# A minibinder on the helix and strand edge of a TFIIS-type domain

A leucine on a target helix sat where a loop and a strand of the starting minibinder converged. The target, a TFIIS-type domain-containing protein, also offered an exposed strand edge beside that leucine and a loop carrying further nonpolar side chains.

Target sequence: MPKKILAKEKLKDIVREIVRSRLKVESQEELARLVLRRMRKEDEDYTLSPTRAKRVALLLPEVEVKAKTKKTIKLPKIEKCPICDSPIEPIKVKNLLNKEITIGYRCTDCAYESDLEAFMPMKYIFIWKHA

Starting binder: QKKFTVNVNGKDEIEVTIRLSKDGKTVRIKLRRLGSSDSSNRIELVVADGNNVVALVVERLAPGASLEVEVEFDNPEEAKEFLENLTKALQ

This is the structural model for those sequences.
């Protein structure tokens, strides 16, 4: 199946226009759906993930992005993939203190990733800034 | 309430503004990117308080862009403790 990805600068323009016209978009899934619908008027083979839509919105100074979360629970320590018993490796990110922290694990052989979603049950809201 | 500037990976200068909600149960953390240089680092936002980890993962922001994170706690004492620990860590 053909897969087509819009260039970042054009995607920024579309995301900006969508948020400006709607004033408020209540989730990254909704944002992606609205933007993708606009993209597919030009070529139905375009794809867009909610994560990419959110990341592009974070590039726009005209858009205020709010994320809501709760205090997370401890990341459980696991030693092997619970799906296929293969080795796992840590998912590492840097925090605001420039410290490397582990936020989950991924399987080396299958698509399993542990606890990343449990640490990031986030609701993203996109709001048009008025001057 | 409190404002800090941090430098992530030696390249991304982030203004961090922290405030507590009126009911004392929500810590609001606003991140605004300063400067002009781009970094290719992409960091998912994670709020962790287990095992005494007080840390936030910074998503990549363009200059002038901002992200506000609201962290809801079960009670005001937990929110206050998180705020104090985060403030100390960002000094």
């Amino acid at each position: 199946m053909p897969k087509k990805i819009l260039a970042k600068e054009k995607l920024k323009d579309i995301v900006r226009e969508i948020v400006r016209s709607r004033l408020k978009v209540e989730s990254q899934e909704e944002l992606a759906r609205l933007v993708l619908r606009r993209m597919r008027k030009e070529d139905e083979d375009y794809t867009l993930s909610p994560t990419r839509a959110k990341r592009v919105a974070l590039l726009l100074p005209e858009v205020e992005v709010k994320a809501k979360t709760k205090k997370t629970i401890k990341l459980p320590k696991i030693e092997k993939c619970p799906i296929c018993d293969s080795p796992i490796e840590p998912i590492k990110v840097k925090n605001l203190l420039n410290k490397e922290i582990t936020i989950g694990y991924r399987c080396t052989d299958c698509a399993y990733e542990s606890d990343l979603e449990a640490f990031m049950p986030m609701k993203y809201i996109f709001i048009w800034k008025h001057a | 309430q409190k404002k800090f500037t941090v430098n992530v990976n030696g390249k991304d200068e982030i203004e961090v503004t922290i405030r507590l909600s009126k009911d004392g149960k929500t810590v609001r953390i606003k991140l605004r990117r300063l400067g002009s240089s781009d970094s290719s680092n992409r960091i998912e936002l994670v709020v962790a308080d287990g095992n005494n980890v007080v840390a936030l993962v910074v998503e990549r922001l363009a200059p002038g862009a901002s992200l506000e994170v609201e962290v809801e706690f079960d009670n005001p004492e937990e929110a206050k403790e998180f705020l104090e620990n985060l403030t100390k860590a960002l000094q």

All structures and binding outcomes here were computed, and none was measured in an assay.

The leucine, target L58, met binder E59, L61 and L67. Along binder strand 5, E68, E70 and E72 paired their backbones with the target strand running from V65 to K71. Each mutant was made from the best design so far.

## The target helix and nearby surfaces

As I read the prediction, E59M/L67D was a large loss for binding. Binder loop residue E59 had formed a salt bridge with target K54 and a hydrogen bond with target Y124, while binder L67 had rested on target L58 and V65. The mutant could not be placed with confidence. A carboxylate on that nonpolar patch was a plausible cause, though neither substitution was isolated.

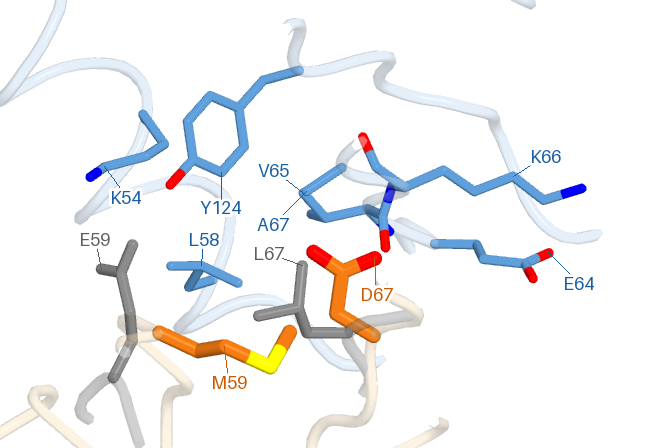
E59M/L67D is laid onto the earlier pose, with old side chains gray, new ones orange, and target residues including K54, L58, V65 and Y124 blue. Dashes in these pictures mark polar contacts in a single prediction; the text follows the consensus of the predictions, so the two can differ.

I assessed E44V; the binder was predicted to outperform the best design so far. This loop position gave up a salt bridge with target R55 for a glancing contact with target V93. The charge pair may not have repaid the cost of stripping water from the glutamate. E44V was carried forward.

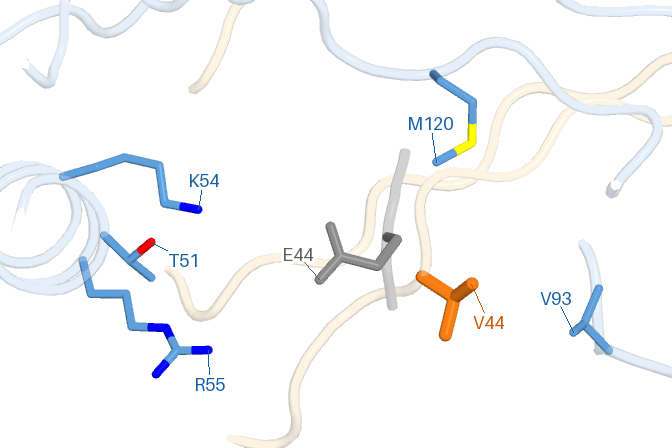
E44V is shown with target K54, R55, V93 and M120.

Given E59R/V71R, the model expected greatly diminished binding. No reliable pose emerged. Arginine at binder position 59 could have repelled target K54, the former salt-bridge partner. On strand 5, binder V71 had lain against target F119, a nonpolar contact that a charged side chain may also have disrupted.

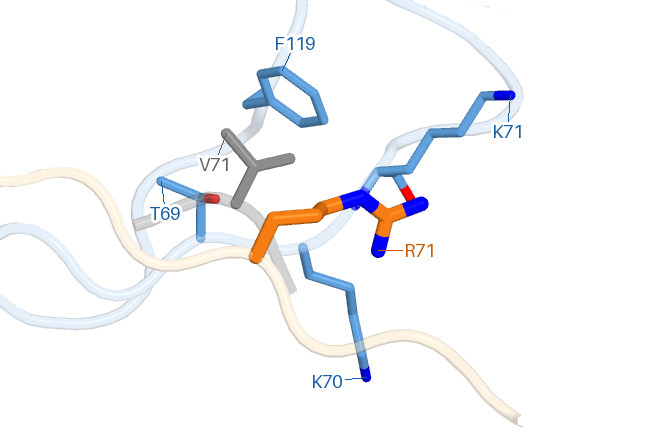
V71R is shown with target T69, K70, K71 and F119.

The predicted outcome for L45F/G64V, compared with the best design so far, was a loss. Binder loop residue L45 had leaned on target P121, whereas phenylalanine found no lasting partner. Valine at binder position 64, on strand 5, sat more firmly against target P61 than glycine had. Either the bulkier ring or the loss of glycine's backbone freedom could have outweighed that contact.

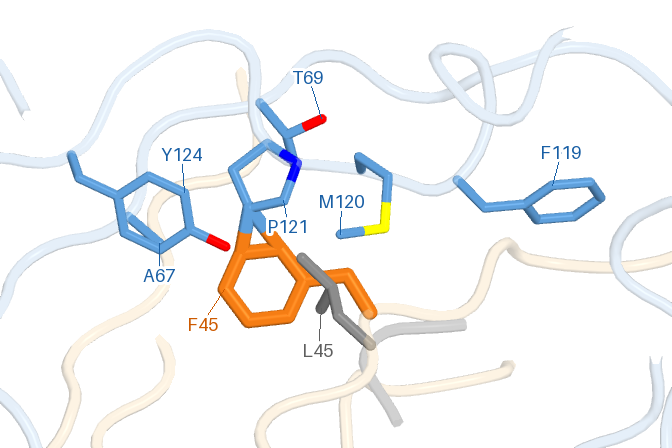
L45F is shown with target F119, M120, P121 and Y124.

## Strand 5 and the approach to it

To my eye, S66T was a non-event for predicted binding. The binder's serine had only grazed the target around V63 to V65. Threonine, whose branched side chain suits strands, made a backbone hydrogen bond with target V65, but brought no evident benefit and was not kept on its own.

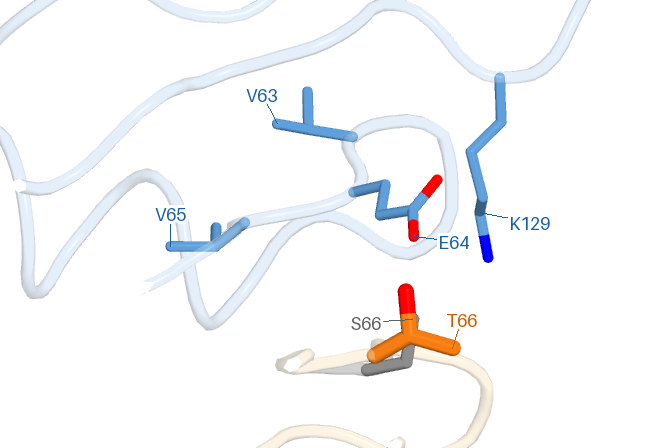
S66T is shown with target V63, E64, V65 and K129.

I assessed V6L/L67H; in the prediction, the binder fell far below the best design so far. Binder V6, on strand 1, had touched target L96, and binder L67 had covered target L58 and V65. With no trustworthy pose, I could only infer that histidine was too polar for that patch, and V6L may have contributed.

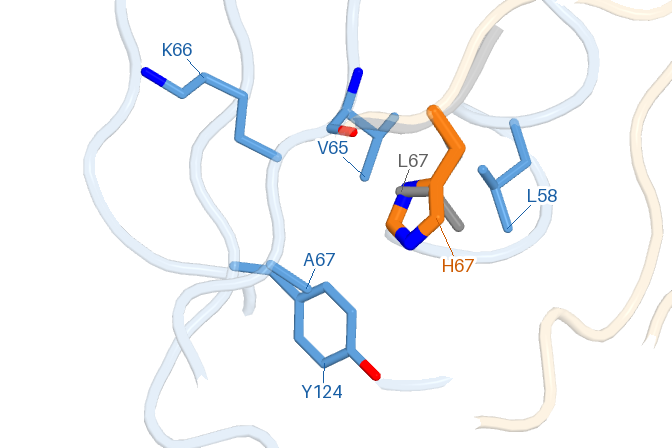
L67H is shown with target L58, V65 and Y124.

Given A55I/S66T, the model expected improved binding. On binder strand 4, A55 had lacked a stable contact, while the larger isoleucine reached the ring of target F119. Binder T66 paired with the backbone of target V65, and also lay against target K129 and hydrogen-bonded to it. Nearby, binder L56 gained contact with target I103. Since S66T alone had been neutral, A55I probably made the difference, by itself or together with the threonine. Both were carried forward.

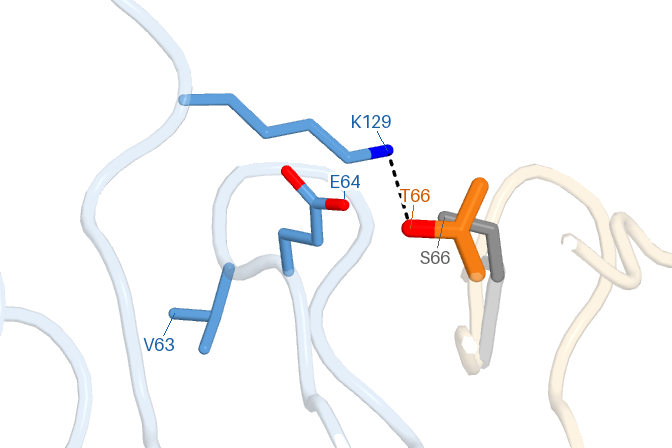
S66T is shown with target V63, E64 and K129.

Against the best design so far, the computed outcome for R60M was a loss. Methionine relieved this binder loop of a like charge near target K8 and settled against target L59, both seemingly helpful. Elsewhere, however, binder N7 and N9 lost their backbone hydrogen bonds to target N98. The local contacts did not explain the result.

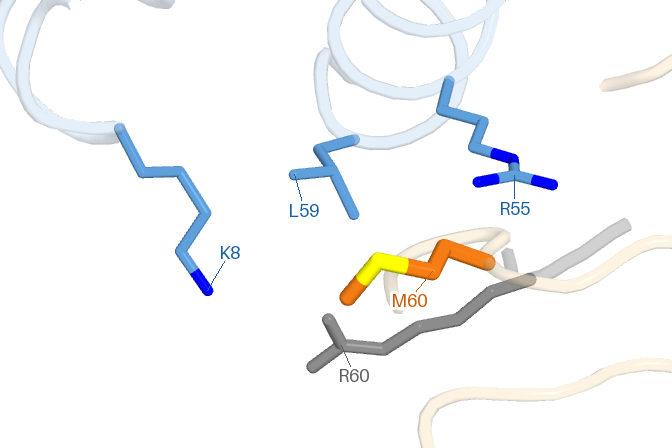
R60M is shown with target K8, R55 and L59.

The way I saw it, A62G/V71M was a predicted gain for binding. Glycine in the binder loop kept the backbone hydrogen bond with target L58 but gave up alanine's contact with target L59. Binder M71 lay on target F119, as valine had. A freer loop or a more adaptable side chain against the ring might have helped, but the two were not separated. Both were carried forward.

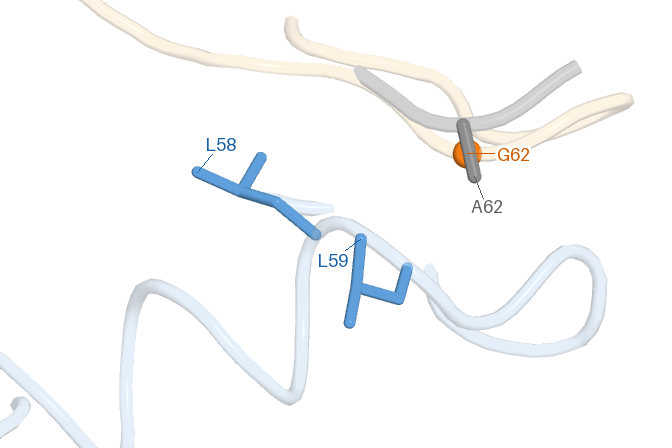
A62G is shown with target L58 and L59.

## The loops flanking strand 4

I assessed V6A/V57P; the modelled binder performed like the best design so far, which stayed in place. Binder position 6 had only brushed target L96 and L97, and alanine still brushed L96. Proline at binder position 57 gained contact with target P121, while strand 4 exchanged some nonpolar partners, perhaps an even trade.

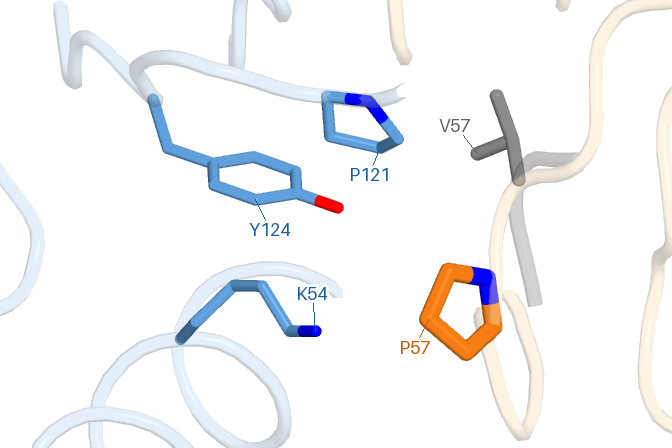
V57P is shown with target K54, P121 and Y124, with the old binder laid onto the new pose.

Given V57P/V58P, the model expected essentially unaltered binding. Neither binder loop position held a steady target contact before or after. The loop apparently tolerated proline's restricted backbone without profiting from it, and the pair was not kept.

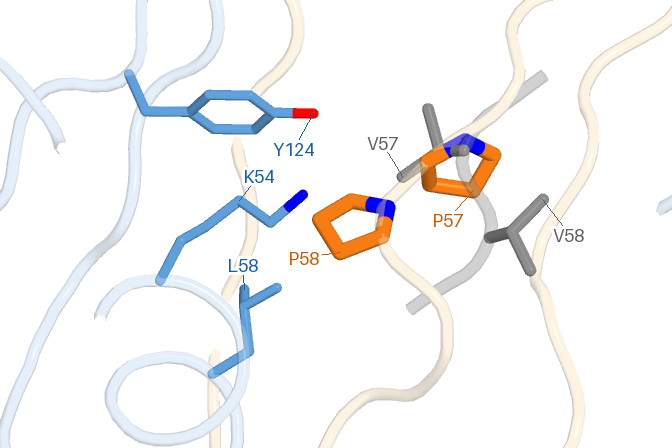
V57P/V58P is shown with target K54, L58 and Y124.

The predicted outcome for N52L/A65G, relative to the best design so far, was a large loss. Binder loop position 52 lost its faint contact with target E117, and position 65 on strand 5 stopped grazing target L59. The whole pose moved, parting binder M71 from target F119 and removing a hydrogen bond from binder E70 to target T69. Glycine may have loosened the strand, although the leucine could also have been responsible.

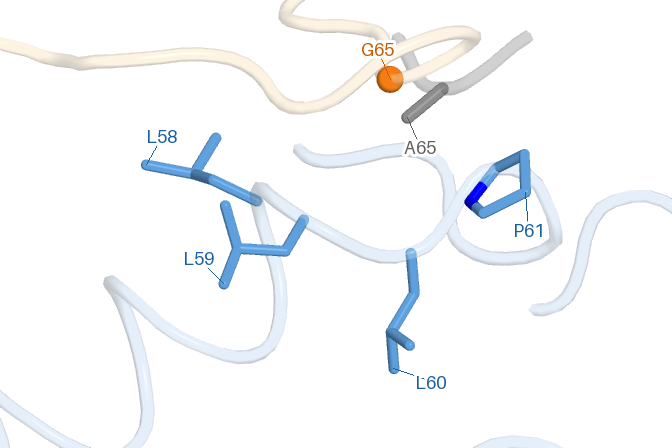
A65G is shown with target L58, L59, L60 and P61.

## The paired strands and the interface rim

As I read it, G64V/E70I was a loss for predicted binding. Binder G64 had made a backbone hydrogen bond to target K129, which valine merely skimmed. Binder I70 preserved the strand pairing and added contact with target K66. G64V had now appeared in two losing mutants, suggesting a preference for glycine without proving it.

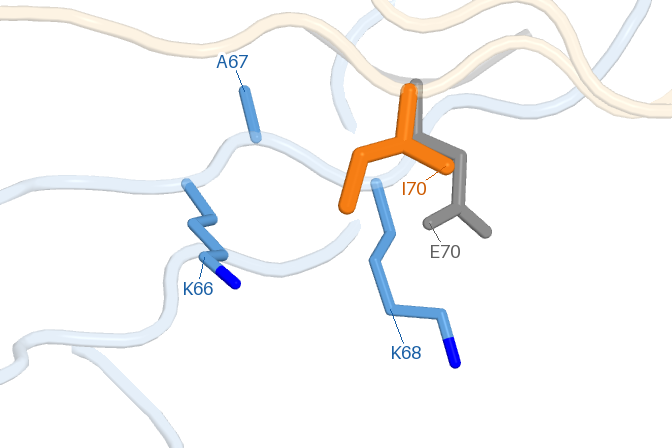
E70I is shown with target K66, A67 and K68.

I assessed N52R/R60H; the binder was computed to roughly match the best design so far and was not kept. Binder R52 stayed at the fringe of target E117, forming no salt bridge. Binder H60 traded the like charge near target K8 for contact with target L59. As with methionine, that exchange came with no predicted gain.

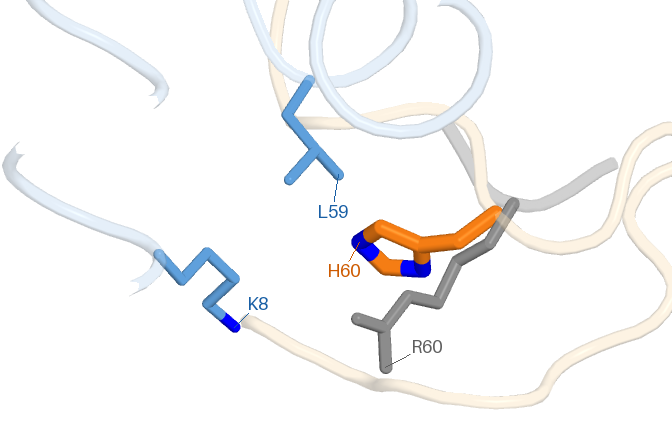
R60H is shown with target K8 and L59.

Given E68P/L90P, the model expected sharply diminished binding. No dependable pose was found. Binder E68 had paired with the backbones of target V65 and A67 and formed a salt bridge with target K66. Binder L90, in the helix, had lightly touched target L97. Proline lacks an amide hydrogen, so it could have broken the strand pairing, disturbed the helix, or both.

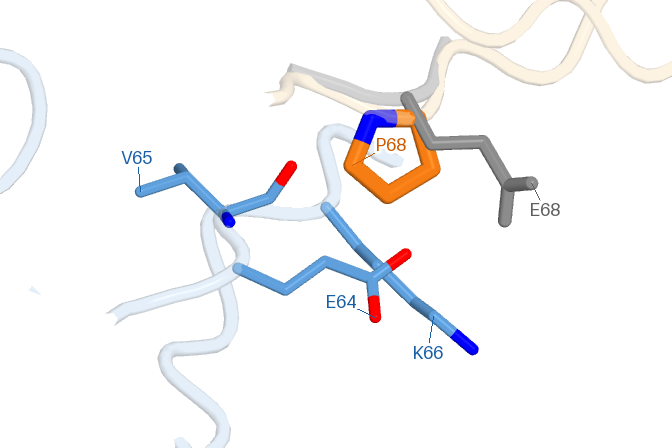
E68P is laid onto the earlier pose beside target E64, V65 and K66.

With the best design so far as the reference, the predicted outcome for V58P alone was a wash. Neither valine nor proline at this binder loop position engaged the target steadily, consistent with the earlier proline pair. It was not carried forward.

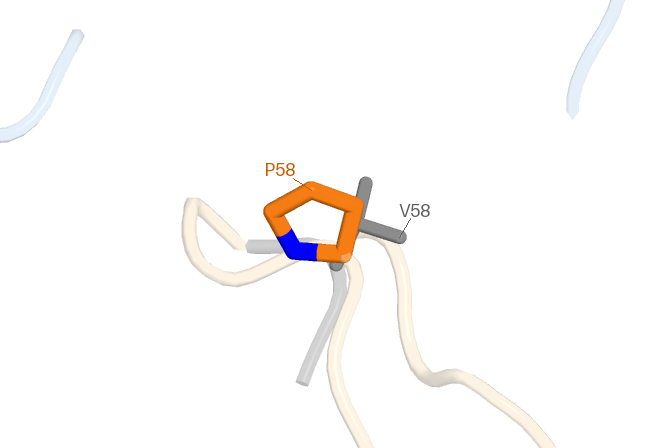
V58P is shown with no target residue close enough to be drawn.

In my view, T66H/E68K was a loss for modelled binding. Both binder positions kept their strand pairing, and histidine added contact with target E64. Lysine removed the like-charge encounter with target E64 but forfeited the salt bridge to target K66, while binder G64 lost its bond to target K129. Those losses may have dominated, though neither substitution was isolated.

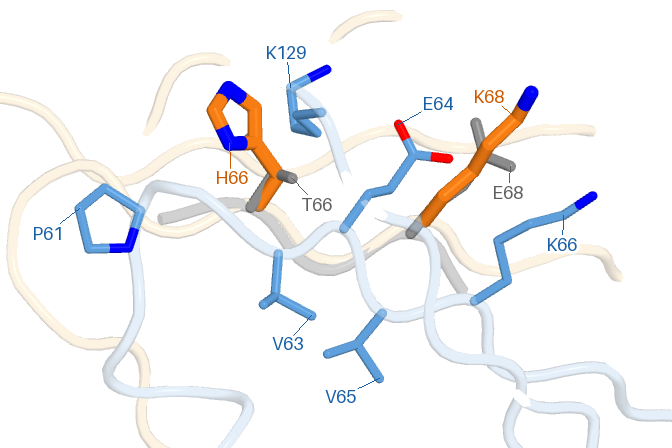
T66H/E68K is shown with target E64, V65, K66 and K129.

I assessed A89L; the binder was predicted to perform like the best design so far. Leucine on the binder helix turned a marginal contact with target L97 into a fuller one, but binder E59 lost its salt bridge with target K54 and its contact with target L58. The effects may have cancelled, and A89L was not kept.

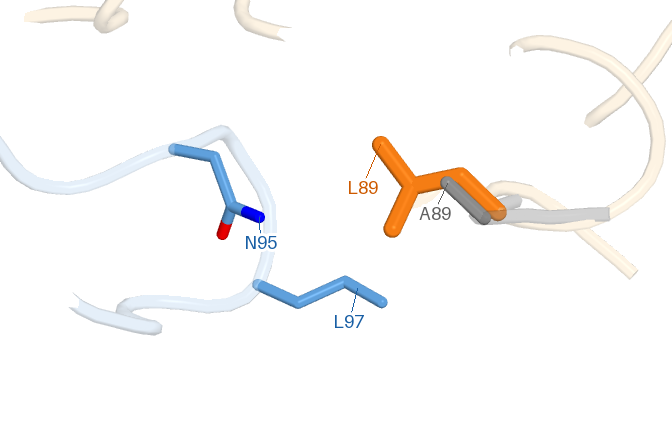
A89L is shown with target N95 and L97.

## The whole interface

The overall best design carried E44V/A55I/A62G/S66T/V71M. It was predicted to bind far better than the start, with a confidently modelled interface.

Final binder: QKKFTVNVNGKDEIEVTIRLSKDGKTVRIKLRRLGSSDSSNRIVLVVADGNNVVILVVERLGPGATLEVEMEFDNPEEAKEFLENLTKALQ

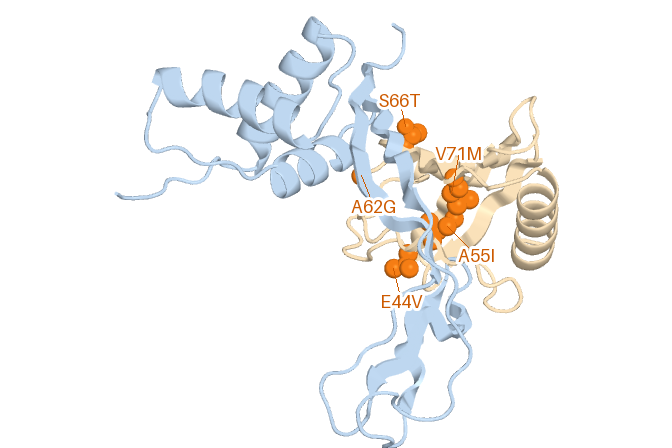
The final complex is shown with the target pale blue, the binder pale orange, and side chains that differ from the start as orange spheres.

The predictions favored a binder that paired with the target's V65 to T69 strand through the backbones of positions 66, 68 and 70. Around that pairing, they favored nonpolar binder side chains: leucines at 61 and 67 against target L58, methionine at 71 and phenylalanine at 73 against target F119, and isoleucine at 55 in strand 4. Binder glutamates at 59 and 68 stayed opposite target K54 and K66, whereas position 44 did better with valine than with a salt bridge.

The mutants to avoid put polar or charged residues at binder position 67, arginine at 71 or proline in the paired strand, or replaced E59, G64, A65 or E68. Each of those cautions came from paired substitutions, while R60M was unfavorable alone. Extra nonpolar contact at binder positions 57, 60 and 89 brought no predicted advantage.